The target is antibiotic biosynthesis monooxygenase from Tessaracoccus antarcticus.

Target sequence: MDHMGQRIMGVVTAHVAPEREEEFLAGIREILAGEKPDGFLRYEVLRGRDGLWLIHSVWRDREAMSALRAQGKTPAALMLLDRVGATHSHDLFTIEVST

Starting antibody Fv, with heavy (HC) and light (LC) chains each numbered sequentially: VH: EVQLVQSGAEVKKPGESLKISCKGSGYTFTDYYIGWVRQMPGKGLEWMGFIDPEDSDTNYAPSFQGQVTISADKSISTAYLQWSSLKASDTAMYYCARSIYPYYPITYASWGQGTLVTVSS VL: DIQMTQSPSSLSASVGDRVTITCRASQSYNIEVAWYQQKPGKAPKLLIYADDILKSGVPSRFSGSGSGTDFTLTISSLQPEDFATYYCQQFYGLQSTFGQGTKVEIK

Co-folded model of the target and the binder:
Amino acid sequence: MDHMGQRIMGVVTAHVAPEREEEFLAGIREILAGEKPDGFLRYEVLRGRDGLWLIHSVWRDREAMSALRAQGKTPAALMLLDRVGATHSHDLFTIEVST
Amino acid sequence: EVQLVQSGAEVKKPGESLKISCKGSGYTFTDYYIGWVRQMPGKGLEWMGFIDPEDSDTNYAPSFQGQVTISADKSISTAYLQWSSLKASDTAMYYCARSIYPYYPITYASWGQGTLVTVSS
Amino acid sequence: DIQMTQSPSSLSASVGDRVTITCRASQSYNIEVAWYQQKPGKAPKLLIYADDILKSGVPSRFSGSGSGTDFTLTISSLQPEDFATYYCQQFYGLQSTFGQGTKVEIK
């Protein structure tokens, strides 16, 4: 109880081929326009160099992320990345400091 | 590279206890669920259950509830499958598998090599 | 719980044939289906997840389809290396089940 969940950031690192970037962005915008899962707070999609993309997602706490995902539905962003043939990796972070 | 390395084959007698292991490497162990799958000789795959290694929360298929214990020691990145009293019908190959996505209990993208357990008189 | 009835239990086909394997769920929930390939003496390999998403590195001749209670794995042009047993797996809530498997033999 005393440590009621710190915010969690999910970081997806992806490489999207140049010819698939328009499709990727359109899919991301559709996901953002749709219903958000309970406990989801915010989303950032960052364009890097050489086909690099980062997707940052912020969640209320670890419990909210775990409970939602236990419903067994594949995350929309994962499905989109695989549909556009992107390679991707995933990391989770606890947000220790923010403004 | 993600790897799941299981303990070696076991030959046991009915009534003996057994604990087999699955060590994960190449990723943050506590971020991913570990599932266990049984395959009896010449038979199909049977889902046994999974564990969240972060807090050791477990979920069992109904037919395995009370029959085995799934556990984890996150300090050494290892999941376990355990019997208190083996039966001949426990003879099978046992696989551990890691979920495809952090905090996602289903869809197994990475698999251990399997542990053959033989229980016979 | 949800049972998955997989059919056929086995089949024989020639190289180049289109092969279709089906799984039927006992109940119509919001389930997702994954498909695995297993070769003798090896661990299963994920082919398709979330009904129709091809896992990276899996040949494009494999495809998944279906919704509700009926799910299908299709191999559009069977190759000699596709000799294996195929399993569907459903997910709902905190529970999962596999189909009984389909053994594909190459003539």

All structures here are computer models, and all effects on binding are predicted from them rather than measured.

## Step 1

Leucine goes in place of HC Tyr101, which touches target Leu78 and His90. Arginine replaces LC Glu32, which hydrogen-bonds to target Thr74 beside Lys73, and leucine replaces LC Ile53, which meets target Met79, Asp82 and Arg83.

The modelled interaction gets weaker, so the starting design remains the reference. The variant has no reliable placement, but repulsion between arginine and Lys73 is one possible cause.

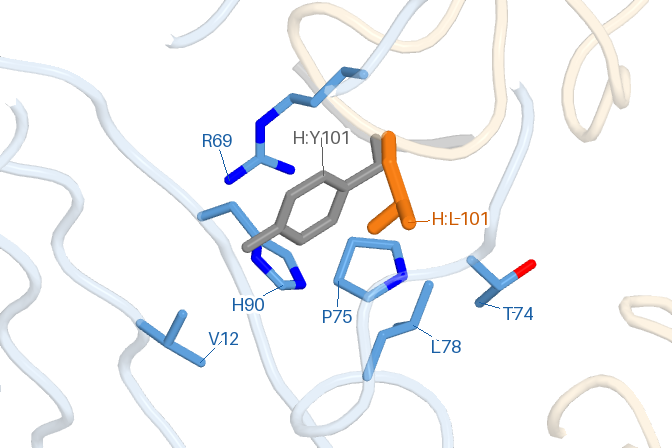
Leucine in place of HC Tyr101, overlaid on the reference pose near target Leu78 and His90, with the old side chain gray, the new one orange and target residues blue. Here and below, any dashes link polar atoms that lie close in one sampled model; only those that persist from model to model count as bonds in the text.

## Step 2

Phenylalanine takes the place of HC Tyr103, which hydrogen-bonds to target Arg62 and touches Met65 and Leu92. Leucine replaces LC Val33, which has no steady contact, and serine replaces LC Phe91, which grazes target Gly72.

The modelled interaction is essentially unchanged, and the reference stays. Phe103 lies against Met65, Arg69 and Leu92 but loses the Arg62 bond. New hydrogen bonds, from Ser91 to the Gly72 backbone and from the HC Thr30 backbone to Arg62, may compensate.

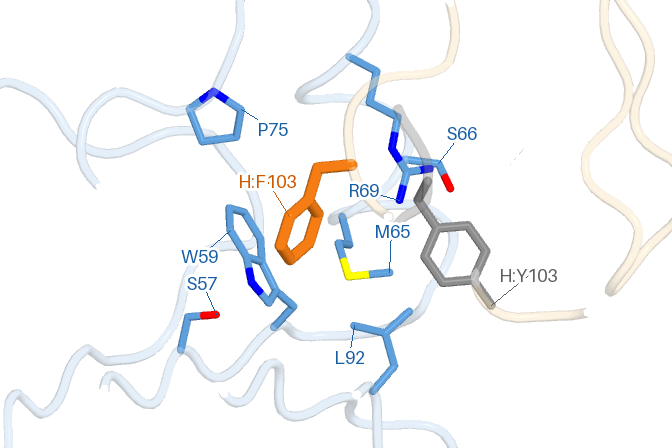
Phenylalanine in place of HC Tyr103, near target Met65, Arg69 and Leu92.

## Step 3

Valine goes in place of HC Ile100, leucine in place of HC Ile106 and threonine in place of LC Phe91. Ile100 brushes target Leu78, Phe91 brushes Gly72, and Ile106 has no lasting contact.

The result is a weaker modelled interaction, and none is kept. No dependable pose emerges, and the faint original contacts do not explain the loss.

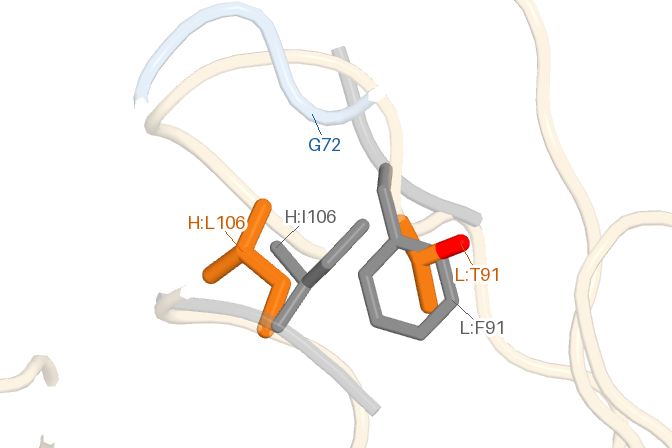
Threonine in place of LC Phe91 and leucine in place of HC Ile106, overlaid on the reference pose near target Gly72.

## Step 4

Tryptophan goes in place of HC Tyr101, next to target Leu78 and His90. Phenylalanine replaces HC Tyr104, which lies along target Gly72 to Thr74 and hydrogen-bonds there, and histidine replaces LC Leu94, which touches target Ala70.

The modelled interaction gets stronger, making this the reference. Trp101 keeps the old partners and adds Val12, Arg69, Pro75 and Leu81. Phe104 loses the hydrogen bonds but reaches Pro75, while His94 bonds to the Ala70 backbone. The larger ring plausibly covers more of a mostly nonpolar patch, though any of the three could contribute.

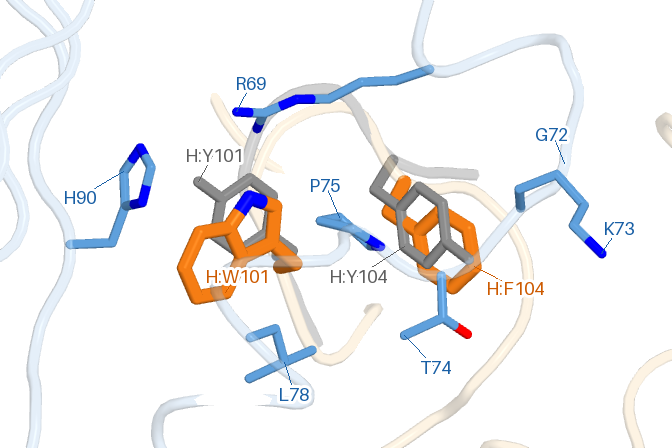
Tryptophan in place of HC Tyr101 and phenylalanine in place of HC Tyr104, near target Thr74, Pro75 and Leu78.

## Step 5

Arginine goes in place of LC Asn30, which hydrogen-bonds to target Lys73. Asparagine replaces LC Glu32, now salt-bridged to Lys73 and bonded to Thr74. Valine replaces LC Tyr49, a framework residue touching target Thr74 and hydrogen-bonding to Asp82 and the Leu78 backbone.

The modelled interaction gets much weaker, and the reference stands. The variant cannot be placed reliably. Likely causes are the more positive surroundings for Lys73 and valine's lack of tyrosine's reach and hydroxyl.

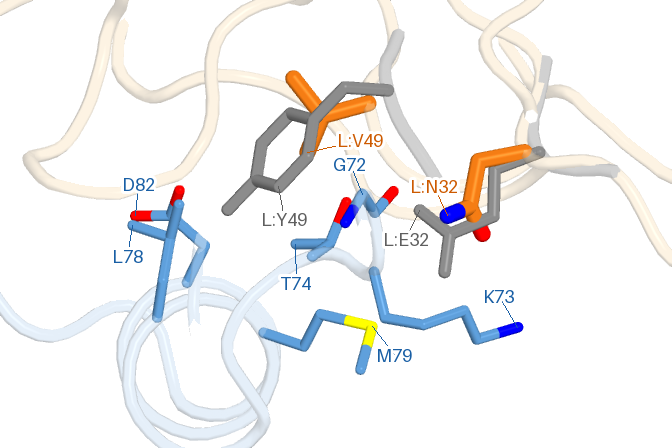
Asparagine in place of LC Glu32 and valine in place of LC Tyr49, overlaid on the reference pose near target Lys73, Thr74 and Asp82.

## Step 6

The only replacement is glutamate in place of HC Tyr33, which hydrogen-bonds to target Ser66.

This strengthens the modelled interaction and becomes the reference. Glu33 forms a salt bridge with target Arg69, and HC Tyr32 gains a bond to the target His90 backbone, while HC Trp101 leaves Arg69 and HC Tyr103 leaves Met65. The gain belongs to this one replacement, most likely through charge pairing with the arginine.

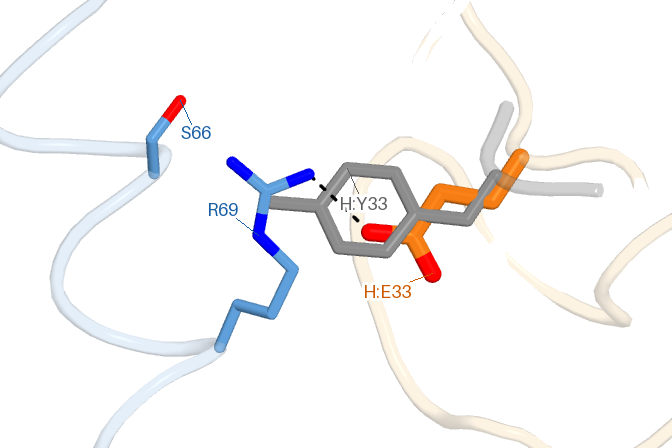
Glutamate in place of HC Tyr33, with target Ser66 and Arg69.

## Step 7

Aspartate goes in place of HC Tyr32, which bonds to the target His90 backbone. Tyrosine replaces HC Trp101, which covers target Val12, Pro75, Leu78, Leu81 and His90, and phenylalanine replaces LC Tyr92, which has no steady partner.

The modelled interaction gets stronger, and all three are carried forward. Asp32 rests against His90 and hydrogen-bonds to it, Tyr101 keeps Val12, Pro75 and Leu78, and Phe92 stays uninvolved. The fit to His90 may outweigh the smaller ring's lost coverage, even though HC Asp31 now sits near the like-charged target Asp91.

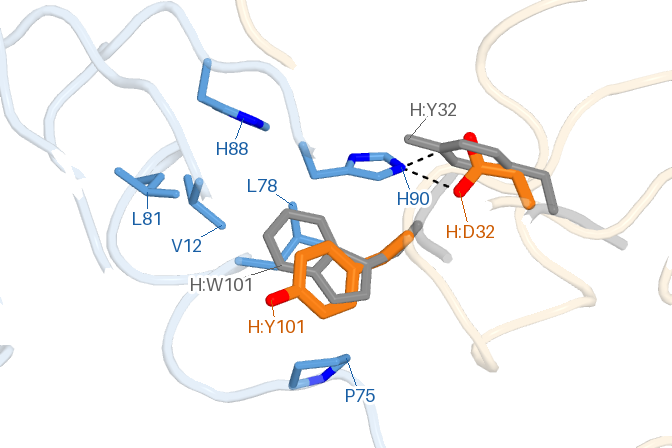
Tyrosine in place of HC Trp101 and aspartate in place of HC Tyr32, near target Leu78 and His90.

## Step 8

Tryptophan returns in place of HC Tyr101, which touches target Val12, Pro75 and Leu78. Serine replaces HC Thr28, at the edge of target Asp91, and aspartate replaces LC Asn30, hydrogen-bonded to target Lys73.

A stronger modelled interaction makes this the new reference. Trp101 adds Ala77 and Leu81, Asp30 forms a salt bridge with Lys73, and Ser28 remains marginal. Wider nonpolar coverage and the charge pair are both plausible contributors.

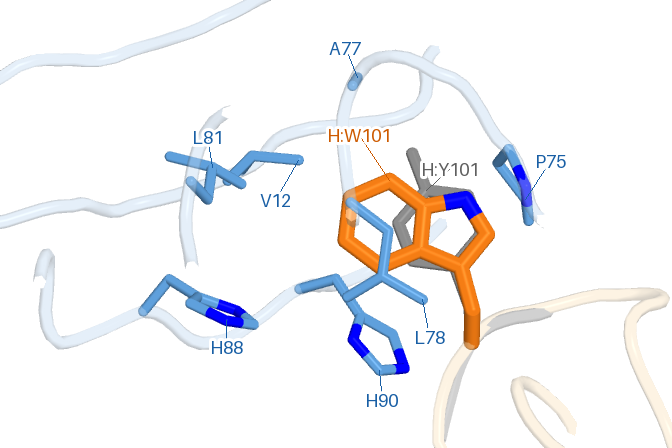
Tryptophan in place of HC Tyr101, among target Val12, Pro75, Ala77, Leu78 and Leu81.

## Step 9

Aspartate goes in place of HC Glu33, the salt-bridge partner of target Arg69. Glycine replaces HC Ser28 and glutamate replaces LC Gly93, residues that only skim target Asp91 and Gly72, respectively.

The modelled interaction strengthens, and the reference takes all three. Asp33 keeps the bridge, Gly28 still skims Asp91, and Glu93 has no steady contact. HC Asp57 loses its own bridge to Arg69 and HC Trp101 leaves Ala77, so the contacts offer no clear reason for the gain.

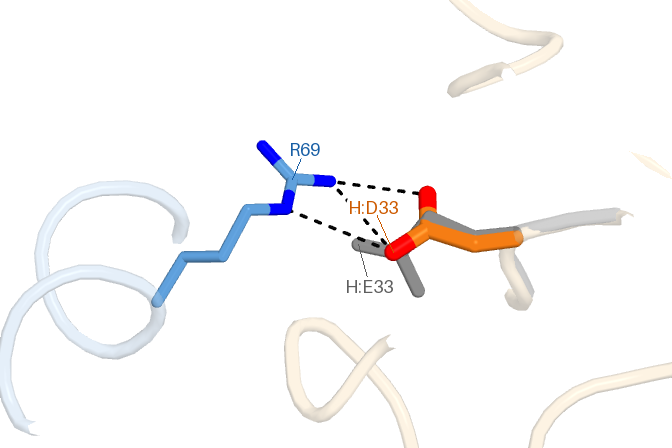
Aspartate in place of HC Glu33, beside target Arg69.

## Step 10

Asparagine goes in place of HC Asp31, which lies against target Asp91 and bonds to the Leu92 backbone. Serine replaces both HC Phe104, which covers target Lys73 to Pro75, and LC Glu32, which touches Lys73 and bonds to Thr74.

The modelled interaction gets weaker, leaving the reference as it is. Asn31 turns the like-charge contact into a hydrogen bond, but Ser104 reaches only Pro75, Ser32 hardly meets Thr74, and LC Asp30 loses its Lys73 bridge. The serines are probably too short to hold this target loop.

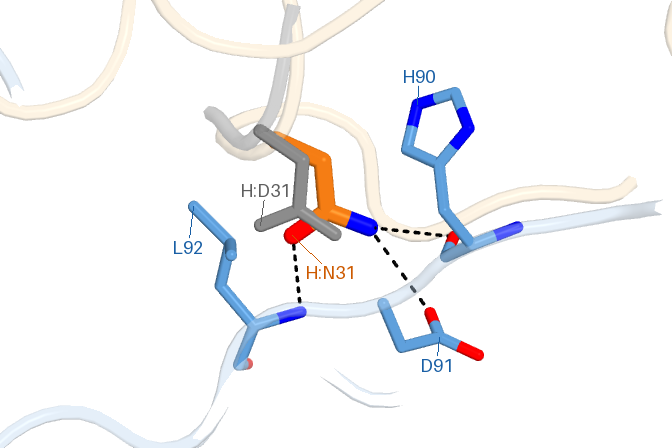
Asparagine in place of HC Asp31, near target Asp91 and Leu92.

## Step 11

Leucine goes in place of HC Tyr103, which bonds to target Arg62 and touches Met65, Ser66 and Arg69. Tyrosine replaces HC Phe104, along target Lys73 to Pro75, and asparagine replaces LC Asp52, which grazes target Arg83.

The modelled interaction weakens sharply, and the variant is dropped. Leu103 retains the surrounding contacts without the hydrogen bond, Tyr104 adds bonding to Thr74, and Asn52 has no steady partner. LC Ser56 and LC His94 lose their bonds to the target backbone at Ala86 and Arg69, suggesting a less favorable seating.

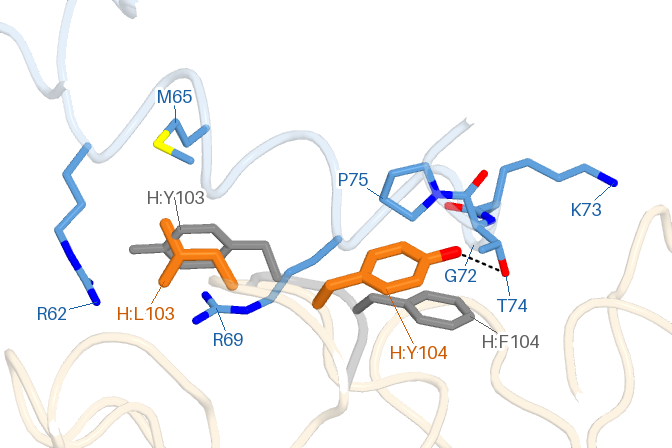
Leucine in place of HC Tyr103 and tyrosine in place of HC Phe104, near target Arg62, Arg69 and Thr74.

## Step 12

Valine goes in place of HC Asp31, at target Asp91 and Leu92. Glutamine replaces both HC Glu54, against target Arg62, and LC Ile53, against target Met79 and Arg83.

Here the modelled interaction gets weaker, so the reference holds. Val31 stays in contact but cannot keep the Leu92 backbone bond, Gln54 meets Arg62 without a complementary charge, and Gln53 retains only Met79. Each loss could contribute.

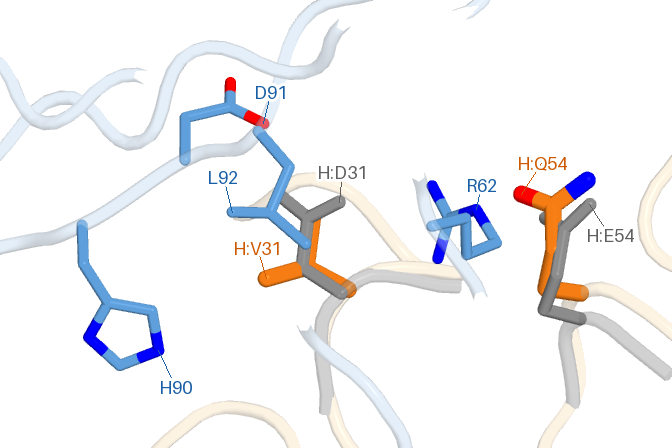
Valine in place of HC Asp31 and glutamine in place of HC Glu54, near target Arg62, Asp91 and Leu92.

## Step 13

Phenylalanine goes in place of both HC Asp31, bonded to the target Leu92 backbone, and HC Tyr103, bonded to target Arg62. Glutamine replaces LC Glu32, which touches target Lys73 and bonds to Thr74.

The modelled interaction comes out weaker, and nothing is kept. Both rings make contact but lose those hydrogen bonds. Gln32 bonds to Gly72 and Thr74 but leaves Lys73. Since Phe103 was tolerated in step 2, the other replacements are likelier causes, though the background differs.

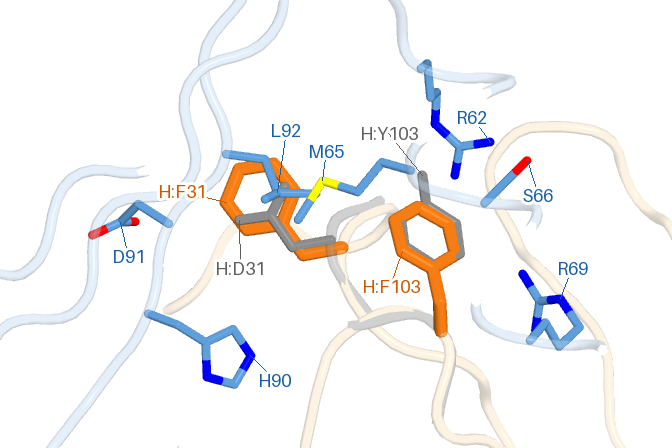
Phenylalanine in place of HC Tyr103 and HC Asp31, near target Arg62, Met65 and Leu92.

## Step 14

Glutamate goes in place of HC Asp31, beside target Asp91 and Leu92. Asparagine replaces HC Asp33 and valine replaces HC Asp52, both salt-bridged to target Arg69.

The modelled interaction becomes far weaker, and the reference is retained. Asn33 loses steady contact and Val52 only touches Arg69. Glu31 gives up the Leu92 bond and pairs with Arg62, which loses its bond to HC Tyr103. HC Asp55 and Asp57 now bridge to Arg69, apparently without compensating, so the position of the acids seems to matter.

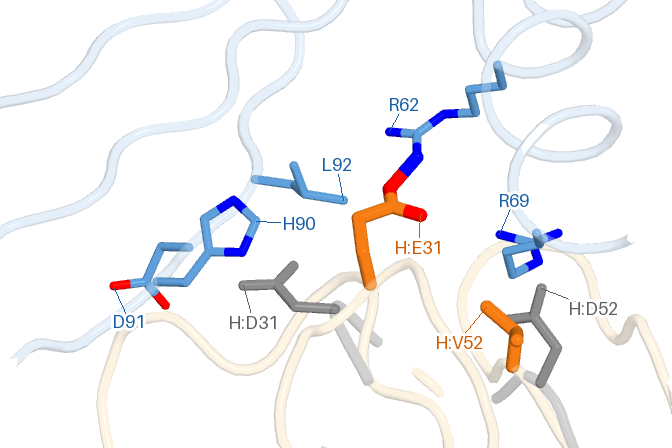
Glutamate in place of HC Asp31 and valine in place of HC Asp52, near target Arg62, Arg69 and Leu92.

## Step 15

Valine goes in place of HC Gly28, at the fringe of target Asp91. Tyrosine replaces HC Phe104, along target Lys73 to Pro75, and phenylalanine replaces LC Ile53, against target Met79 and Arg83.

A much weaker modelled interaction leaves the reference in place. All three keep their contacts, and Tyr104 adds a bond to Thr74. As in step 11, however, LC Ser56 and LC His94 lose their bonds to the target backbone. The added hydroxyl may unsettle the fit, but it is never tested alone.

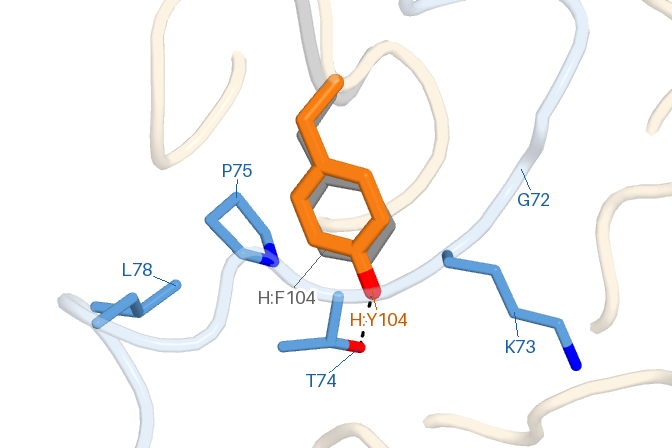
Tyrosine in place of HC Phe104, near target Lys73, Thr74 and Pro75.

## Step 16

Valine goes in place of HC Trp101, which covers target Val12, Pro75, Leu78 and Leu81.

The modelled interaction gets weaker, and tryptophan stays. Val101 reaches Pro75 and Leu78 but misses Val12 and Leu81. With nothing else replaced, this suggests the patch needs size as well as nonpolar character.

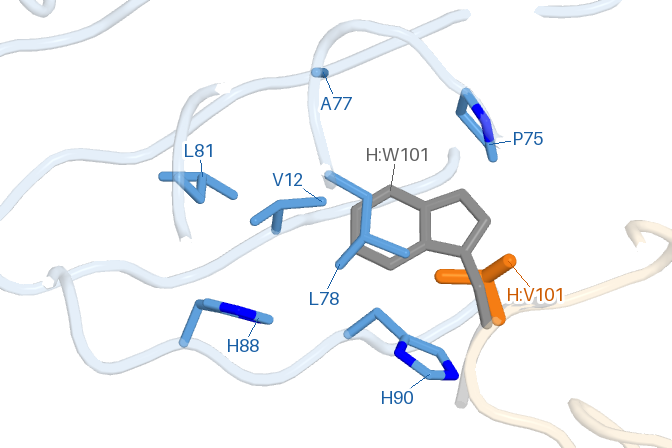
Valine in place of HC Trp101, near target Val12, Pro75, Leu78 and Leu81.

## The final design and what the predictions favor

The best design is the reference from step 9, with a confidently modelled interface and a much stronger predicted interaction than the start. It carries HC Gly28, Asp32, Asp33, Trp101 and Phe104, plus LC Asp30, Phe92, Glu93 and His94.

Final sequence: VH: EVQLVQSGAEVKKPGESLKISCKGSGYGFTDDDIGWVRQMPGKGLEWMGFIDPEDSDTNYAPSFQGQVTISADKSISTAYLQWSSLKASDTAMYYCARSIWPYFPITYASWGQGTLVTVSS VL: DIQMTQSPSSLSASVGDRVTITCRASQSYDIEVAWYQQKPGKAPKLLIYADDILKSGVPSRFSGSGSGTDFTLTISSLQPEDFATYYCQQFFEHQSTFGQGTKVEIK

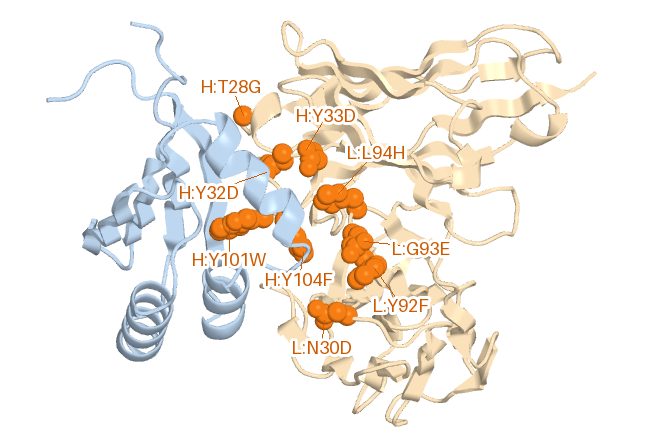
The whole final complex, with the target pale blue, the binder pale orange and side chains that differ from the start as orange spheres.

The predictions favor a large aromatic at HC 101 over target Val12, Pro75, Leu78 and Leu81, and an acid at HC 33 facing target Arg69. Only these positions were tested alone, so the remaining advice is less certain.

The favored design adds acids at HC 52 for Arg69, at LC 30 and LC 32 for the Lys73–Thr74 loop, and at HC 32 for His90. HC Phe104 covers that same loop, HC Tyr103 lies along the helix from Arg62 to Arg69, and LC Tyr49 and Ile53 meet the helix from Leu78 to Arg83. HC Asp31 bonds to the Leu92 backbone, and every variant replacing it fares worse despite the nearby like charge of Asp91.

The predictions argue against positive charge near Lys73, removing the acids at HC 33 and 52, small side chains at HC 101, HC 104 or LC 49, and restoring tyrosine at HC 104.